Student: What surface of the target does this binder cover?

Tutor: The target is calpastatin from Hymenobacter lapidarius. The binder, a nanobody, covers a mostly helical patch where nonpolar side chains lie among polar and charged ones.

Student: Here is the target: MGTTNNMQRFVDAQASSYQTALSEIKNGKKRSHWMWYIFPQIQGLGLSETARFYALADVREAAAYLAHPVLGSRLLEISRALLRLESADARHILGSPDDLKLKSSMTLFALVGTDPVFQQVLNKFYQGSPDDKTLRIVAAQ

And here is the starting binder: QVQLVESGGGLVQAGGSLRLSCAASGSISAAYLLGWYRQAPGKQRELVAAIMHSGSKYYADSVKGRFTLSRDNAKNTVYLQMNSLKPEDTAVYYCNVTNEDTYWGQGTQVTVSS

A model of the two together, with the target as the first chain:
Amino acid sequence: MGTTNNMQRFVDAQASSYQTALSEIKNGKKRSHWMWYIFPQIQGLGLSETARFYALADVREAAAYLAHPVLGSRLLEISRALLRLESADARHILGSPDDLKLKSSMTLFALVGTDPVFQQVLNKFYQGSPDDKTLRIVAAQ
Amino acid sequence: QVQLVESGGGLVQAGGSLRLSCAASGSISAAYLLGWYRQAPGKQRELVAAIMHSGSKYYADSVKGRFTLSRDNAKNTVYLQMNSLKPEDTAVYYCNVTNEDTYWGQGTQVTVSS
């Protein structure tokens, strides 16, 4: 099945970077480059080769990412770390345009997941407003 | 497979109200996304309002404060309450239900006269 080998790209990228990403989020400021594979987005938003490589093809792949025992657990953990910050300023924490990538990623996982954390991130940083570009892509699939 | 039937469209004077309904042939309680789109003559179809299963709602800037989306899971029905209607709201309105598959209704015409 195609979903298992697609997940390996995230496992590989995160093997050396996840703990750094988590530490930076806990300290309230992203300082290195990891956005594409820590907070994945639906395919169709980014045009770069890197954005396309780490894009999730559809809602089924997003669900598979969340069900993955390592990747899903990490996504929950780092999303909860965002909620623990005093700041609600995604632009300050992540910079531009990574603040918009967070919005799109949390919209996607709030659609396919049952854990409330993803909607809670949207509530905290985006006044509960989902990413309309993500909604349009999902509705078109 | 879900079938969607829109109703409640019609002709209304500017400043008036309409309530659109979208009746689904099956359960909508597990859908990822429920939404309303519209397409005016010569324009692209645009997302007007949507609700995620989490309860999060989206409204286009052009309708925010005037339109309200709601759902009734027991009746498998999605609603769009449209208040303070403007001629610019004239369009065919389509209901959309998304889960692993995507379903569209046939559309209902809304015409707002000045």

How should I read the replacements made in the binder?

Tutor: Numbering runs sequentially along each chain, with no antibody scheme. Every structure and binding outcome is a computed prediction, not a measurement. Each step is compared with the baseline, the best design so far.

Student: Is tyrosine in place of Ser54, with glycine in place of Thr98, deleterious to binding?

Tutor: Yes, it is predicted to be severely deleterious. Ser54 in CDR2 hydrogen-bonds to target Gln119, and Thr98 in CDR3 rests against target Val138. The variant cannot be placed reliably. Tyrosine may crowd its site while glycine removes packing, but their effects cannot be separated.

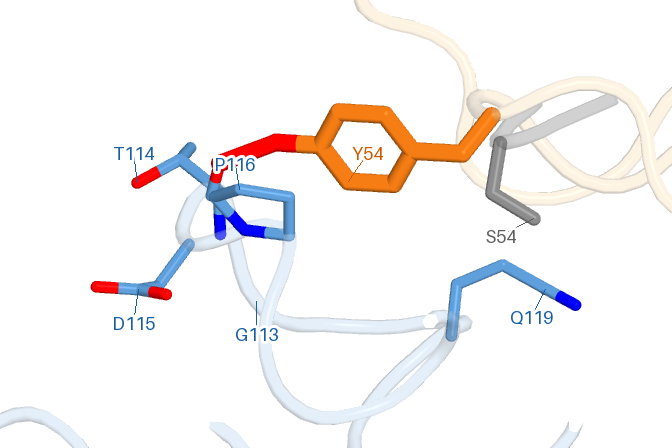
Tyrosine in place of Ser54 near target Gln119, with the old side chain gray, the new one orange and target residues blue. Throughout, dashed lines are the polar contacts of just the one model drawn; the description keeps to bonds found in a majority of the models.

Student: Are threonine in place of Tyr32, valine in place of Met52 and asparagine in place of Ser54 an upgrade?

Tutor: No, a large predicted downgrade, with no trustworthy binding geometry. Tyr32 in CDR1 covers target Val59, Leu111 and Val112, while Met52 in CDR2 nestles among target residues including Leu111, Pro130 and Leu135. Shorter, branched side chains may leave this greasy surface poorly filled.

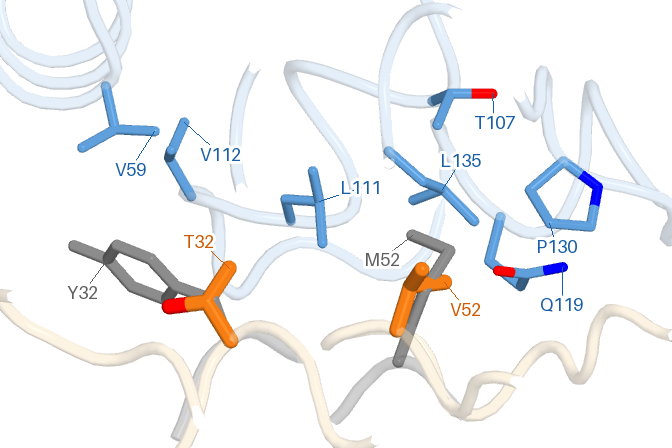
Valine in place of Met52 and threonine in place of Tyr32, overlaid on the earlier pose near target Val59, Leu111 and Leu135.

Student: Do tyrosine in place of His53, histidine in place of Ser54 and tyrosine in place of Thr102 reduce affinity?

Tutor: Yes, modelled affinity seems to fall sharply. His53 in CDR2 hydrogen-bonds to the target backbone at Ala110 and Leu111, and Thr102 in CDR3 touches target Ala139. Every replacement adds bulk, so crowding is plausible, though there is no dependable pose to confirm it.

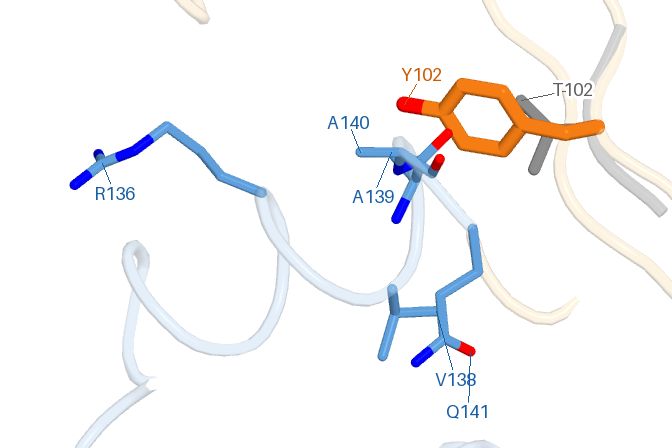
Tyrosine in place of Thr102, overlaid on the earlier pose near target Val138, Ala139 and Gln141.

Student: What is the impact of serine in place of Thr102?

Tutor: Predicted binding strength increases, and this becomes the baseline. Threonine packs against target Ala139, whereas serine hydrogen-bonds to its backbone, and the binder's framework Trp104 now meets that alanine too. Shedding a methyl group may let the hydroxyl approach more favorably.

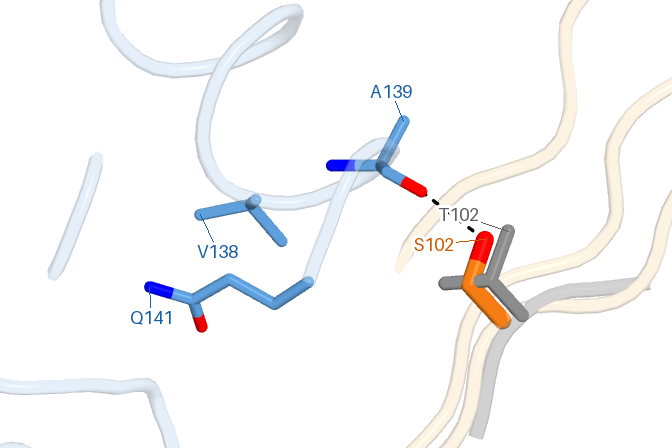
Serine in place of Thr102 beside target Val138, Ala139 and Gln141.

Student: Are leucine in place of Tyr32 and tyrosine in place of Leu33 expected to increase affinity?

Tutor: No; a large decrease is expected. Both original CDR1 residues lean on target Leu111, and Leu33 also reaches target Leu135. Reshaping them together may disturb that packing in this baseline, but without a credible pose the cause is unclear.

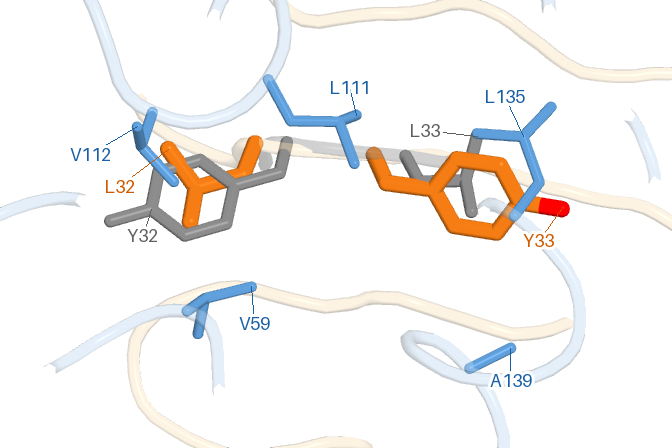
Leucine in place of Tyr32 and tyrosine in place of Leu33 near target Val59, Leu111 and Leu135.

Student: Would a variant with leucine in place of Lys57 and valine in place of Thr98 bind less well than the baseline?

Tutor: No, it is predicted to bind better, and both replacements are kept. Val98 retains the contact with target Val138 and adds target Ala139; exchanging a hydroxyl for a methyl plausibly suits these nonpolar neighbors. Position 57 in CDR2 only grazes target Pro130 either way, though its contribution cannot be excluded.

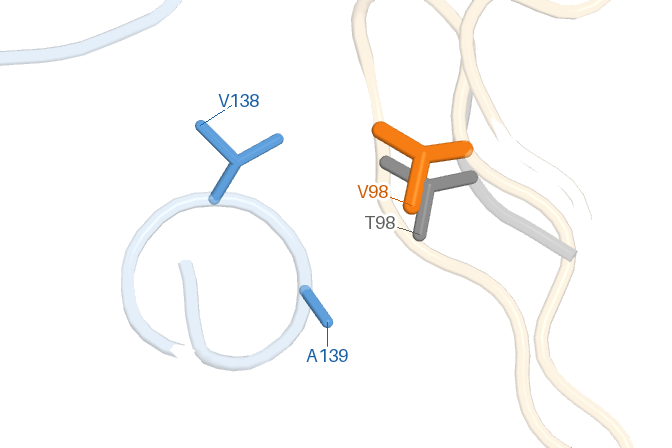
Valine in place of Thr98 beside target Val138 and Ala139.

Student: Is serine in place of His53 deleterious?

Tutor: No, it is predicted to be neutral, so His53 stays. Serine keeps the hydrogen bonds to the target backbone at Ala110 and Leu111, while losing the bond to target Gly113 and the packing on Leu111. A small hydroxyl apparently does enough here.

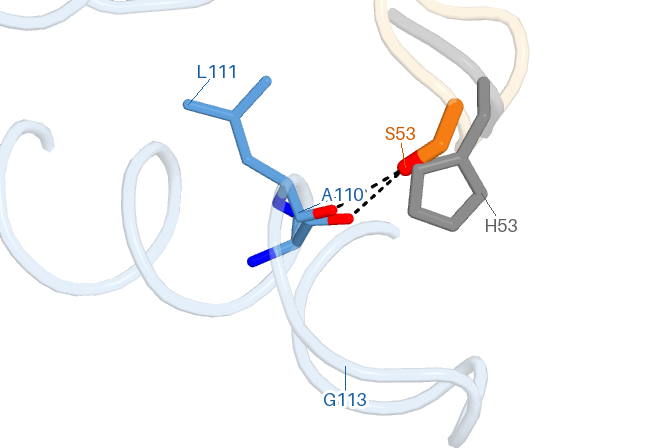
Serine in place of His53 near target Ala110, Leu111 and Gly113.

Student: Is threonine in place of both Ser54 and Asn96 an upgrade?

Tutor: No, a predicted downgrade. Thr54 still bonds to target Gln119, and position 96 in CDR3 still only brushes target Ala139. The binder's Ser102 even gains bonds to the target backbone at Val138 and Gln141, so the contacts do not explain the loss.

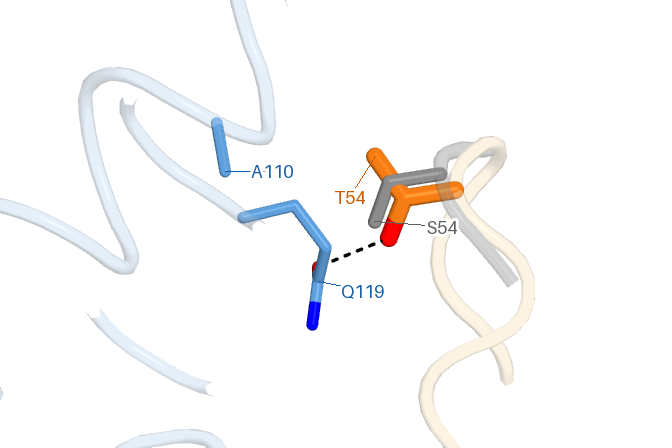
Threonine in place of Ser54 beside target Ala110 and Gln119.

Student: Do leucine in place of Tyr32, glycine in place of Ser56 and tyrosine in place of Glu100 reduce affinity?

Tutor: No, computed affinity seems to increase, and all three enter the baseline. In CDR3, Glu100 meets only target Arg60, whereas tyrosine's broad ring spans target Val59, Arg60 and Ala63. In CDR2, Ser56's bond to the backbone of target Gly128 gives way to one between Gly56's backbone and target Gln119. Leu32 retains only target Val59. Elsewhere, Ser54 gains target Ala110 and Val98 loses target Ala139. The ring's wider coverage may help, but no replacement can take sole credit.

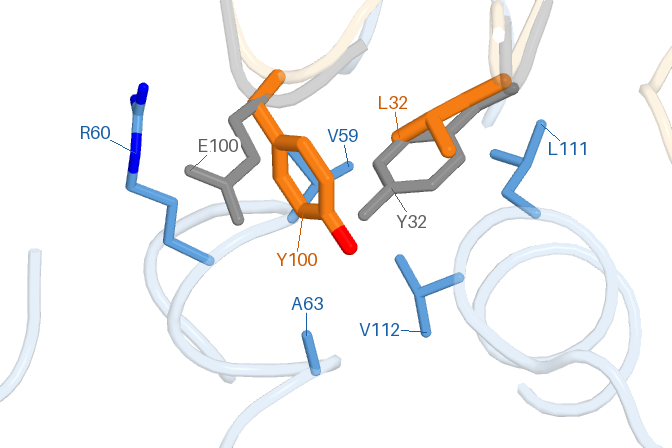
Tyrosine in place of Glu100 and leucine in place of Tyr32 near target Val59, Arg60 and Ala63.

Student: What does arginine in place of Leu57 do to binding strength?

Tutor: Predicted strength is essentially unaffected, and Leu57 remains. Either side chain merely skims the target loop from Gly128 to Pro130, which may be why adding a charge matters so little.

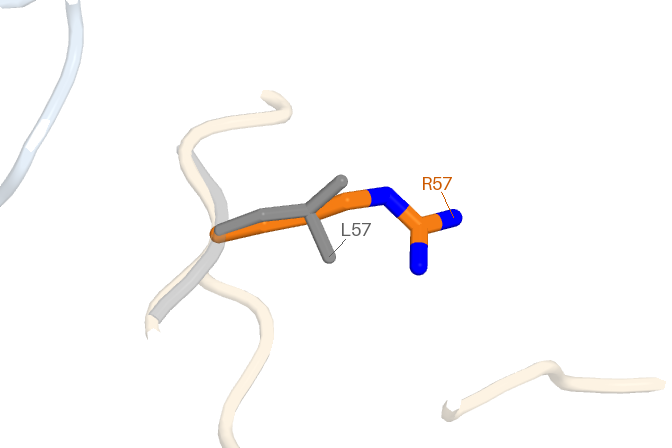
Arginine in place of Leu57, with no target residue close enough to be drawn.

Student: Are proline in place of Leu33 and serine in place of Asn96 expected to increase affinity?

Tutor: No; a steep decrease is expected, and no convincing complex emerges. Leu33 lies against target Leu111 and Leu135, while Asn96 hardly reaches the target. Proline restricts the backbone and lacks an amide hydrogen, so it may distort CDR1.

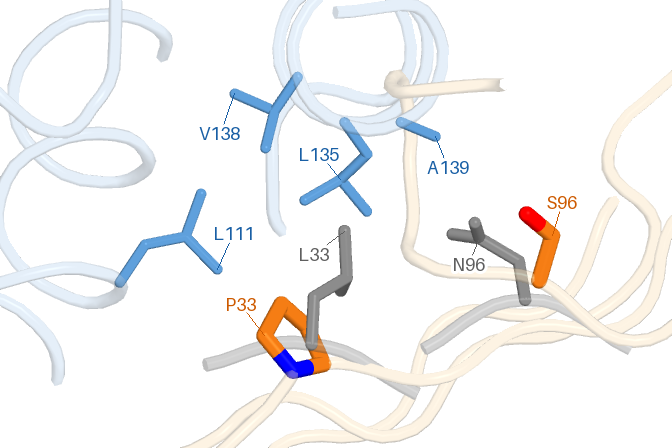
Proline in place of Leu33 and serine in place of Asn96, overlaid on the earlier pose near target Leu111, Leu135 and Ala139.

Student: Would the binder do less well with leucine in place of Tyr100?

Tutor: No, it is predicted to bind about as well, and Tyr100 stays. Leucine gives up target Val59 and Ala63 but still lies against target Arg60, and its backbone now hydrogen-bonds to that arginine. The new bond may offset the lost packing.

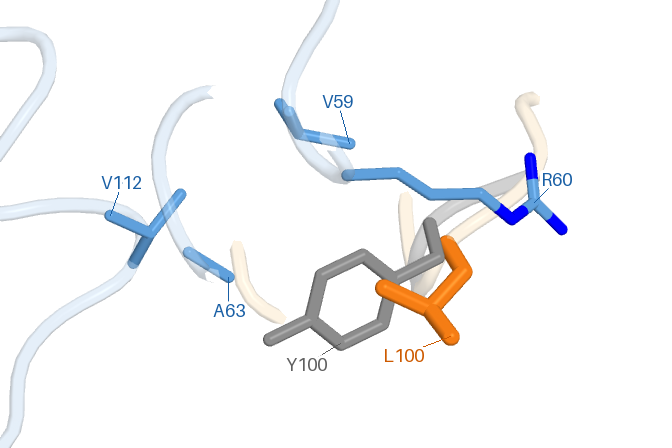
Leucine in place of Tyr100 near target Val59, Arg60 and Ala63.

Student: Is serine in place of Asn96 deleterious on its own?

Tutor: No, the prediction is neutral, leaving the baseline unchanged. Both residues scarcely reach target Ala139. Val98 regains that alanine and Ser102 bonds to the backbone of target Val138, while Gly56 loses its bond to target Gln119. This step points to proline as the likely problem in the earlier pairing.

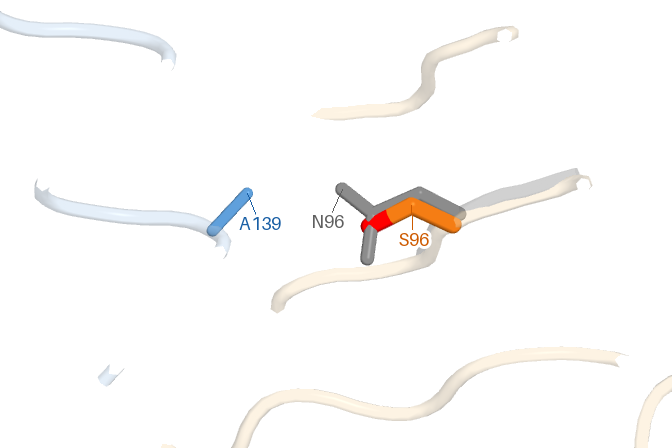
Serine in place of Asn96 near target Ala139.

Student: Are tyrosine in place of Ser54, leucine in place of Asn96 and tryptophan in place of Asp101 an upgrade?

Tutor: No, a major downgrade is predicted. Tyr54 loses serine's bond to target Gln119, and Gly56 loses its own. In CDR3, Trp101 lies against target Arg60 but cannot make aspartate's salt bridge to it. Leu96 settles on target Ala139, while the binder's Tyr37 and Trp104 come away from it. The added bulk probably fails to repay the lost polar partnerships.

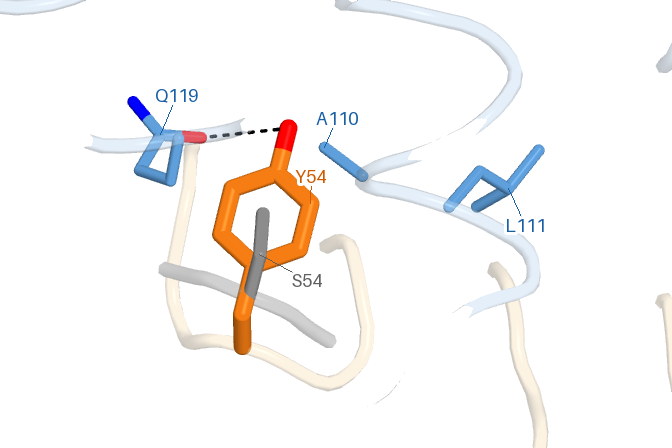
Tyrosine in place of Ser54 near target Ala110, Leu111 and Gln119.

Student: Do tyrosine in place of Leu33 and isoleucine in place of His53 reduce affinity?

Tutor: No, modelled affinity seems steady, and neither is kept. Tyr33 retains target Leu111 and Leu135, bonds to the latter's backbone and adds target Val138. Ile53 still touches target Leu111 but loses histidine's hydrogen bonds. Packing also shifts elsewhere, and the gains and losses may cancel. Leu32 with Tyr33 fares badly in an earlier step, so the surrounding sequence appears to matter.

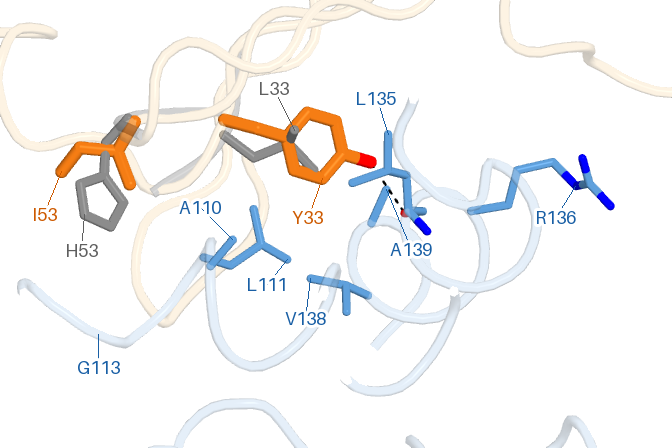
Tyrosine in place of Leu33 and isoleucine in place of His53 near target Leu111, Leu135 and Val138.

Student: What is the impact of methionine in place of Leu33, isoleucine in place of Ser54 and histidine in place of Tyr100?

Tutor: Predicted binding strength decreases. Met33 adds target Ala139, but neither Ile54 nor Gly56 hydrogen-bonds to target Gln119. His100 trades tyrosine's packing for a bond from its backbone to target Arg60. Either loss could contribute.

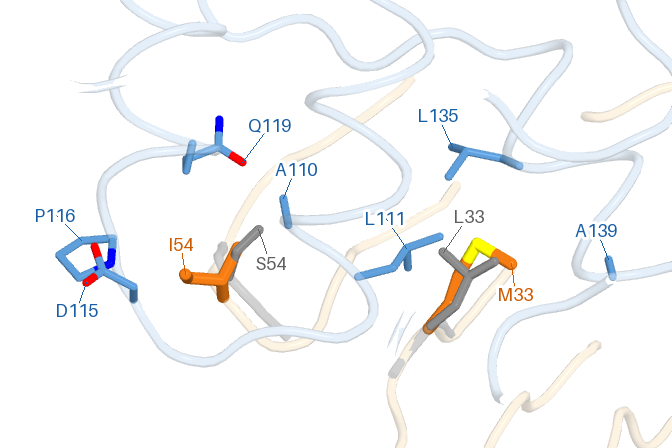
Methionine in place of Leu33 and isoleucine in place of Ser54 near target Leu111, Gln119 and Ala139.

Student: Are threonine in place of Asn99 and leucine in place of Tyr100 expected to increase affinity?

Tutor: No; no real change is expected, and the baseline stands. Asn99 in CDR3 has no lasting contact, and threonine only grazes target Val59. Leu100 again packs and bonds with target Arg60, and Val98 picks up target Ala139. Position 99 seems to add little.

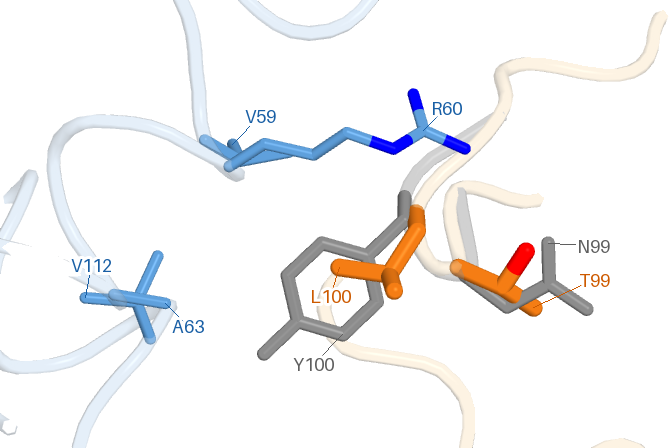
Leucine in place of Tyr100 and threonine in place of Asn99 near target Val59, Arg60 and Ala63.

Student: Which design comes out best overall?

Tutor: This one: QVQLVESGGGLVQAGGSLRLSCAASGSISAALLLGWYRQAPGKQRELVAAIMHSGGLYYADSVKGRFTLSRDNAKNTVYLQMNSLKPEDTAVYYCNVVNYDSYWGQGTQVTVSS

It carries Leu32, Gly56, Leu57, Val98, Tyr100 and Ser102. It is predicted to bind far better than the start, with a confidently modelled interface.

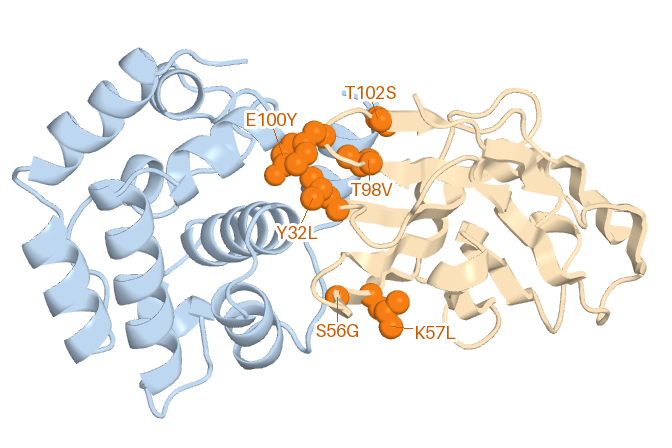
The final complex, with the target pale blue, the binder pale orange and side chains that differ from the start as orange spheres.

Student: What does this target want from a binder?

Tutor: The predictions favor nonpolar cover over the target's Leu111 and Leu135 patch, supplied by the binder's Leu33, Leu47, Met52 and Tyr58. Around target Val138 and Ala139, they favor a small hydrogen-bonding serine at binder position 102, alongside packing from Val98, Tyr37 and Trp104. Target Arg60 pairs with the binder's acidic Asp101 and accepts tyrosine or leucine at position 100.

Near target Gln119, they favor the binder's small Ser54, with Gly56 close by. Every variant replacing that serine fares worse, although none changes it alone. Binder positions 53 and 57 are more forgiving, and 96 accepts serine. The predictions argue against proline at 33, and against combinations that add bulk at 54, shorten Met52, strip the side chain from 98 or give up the salt bridge at 101.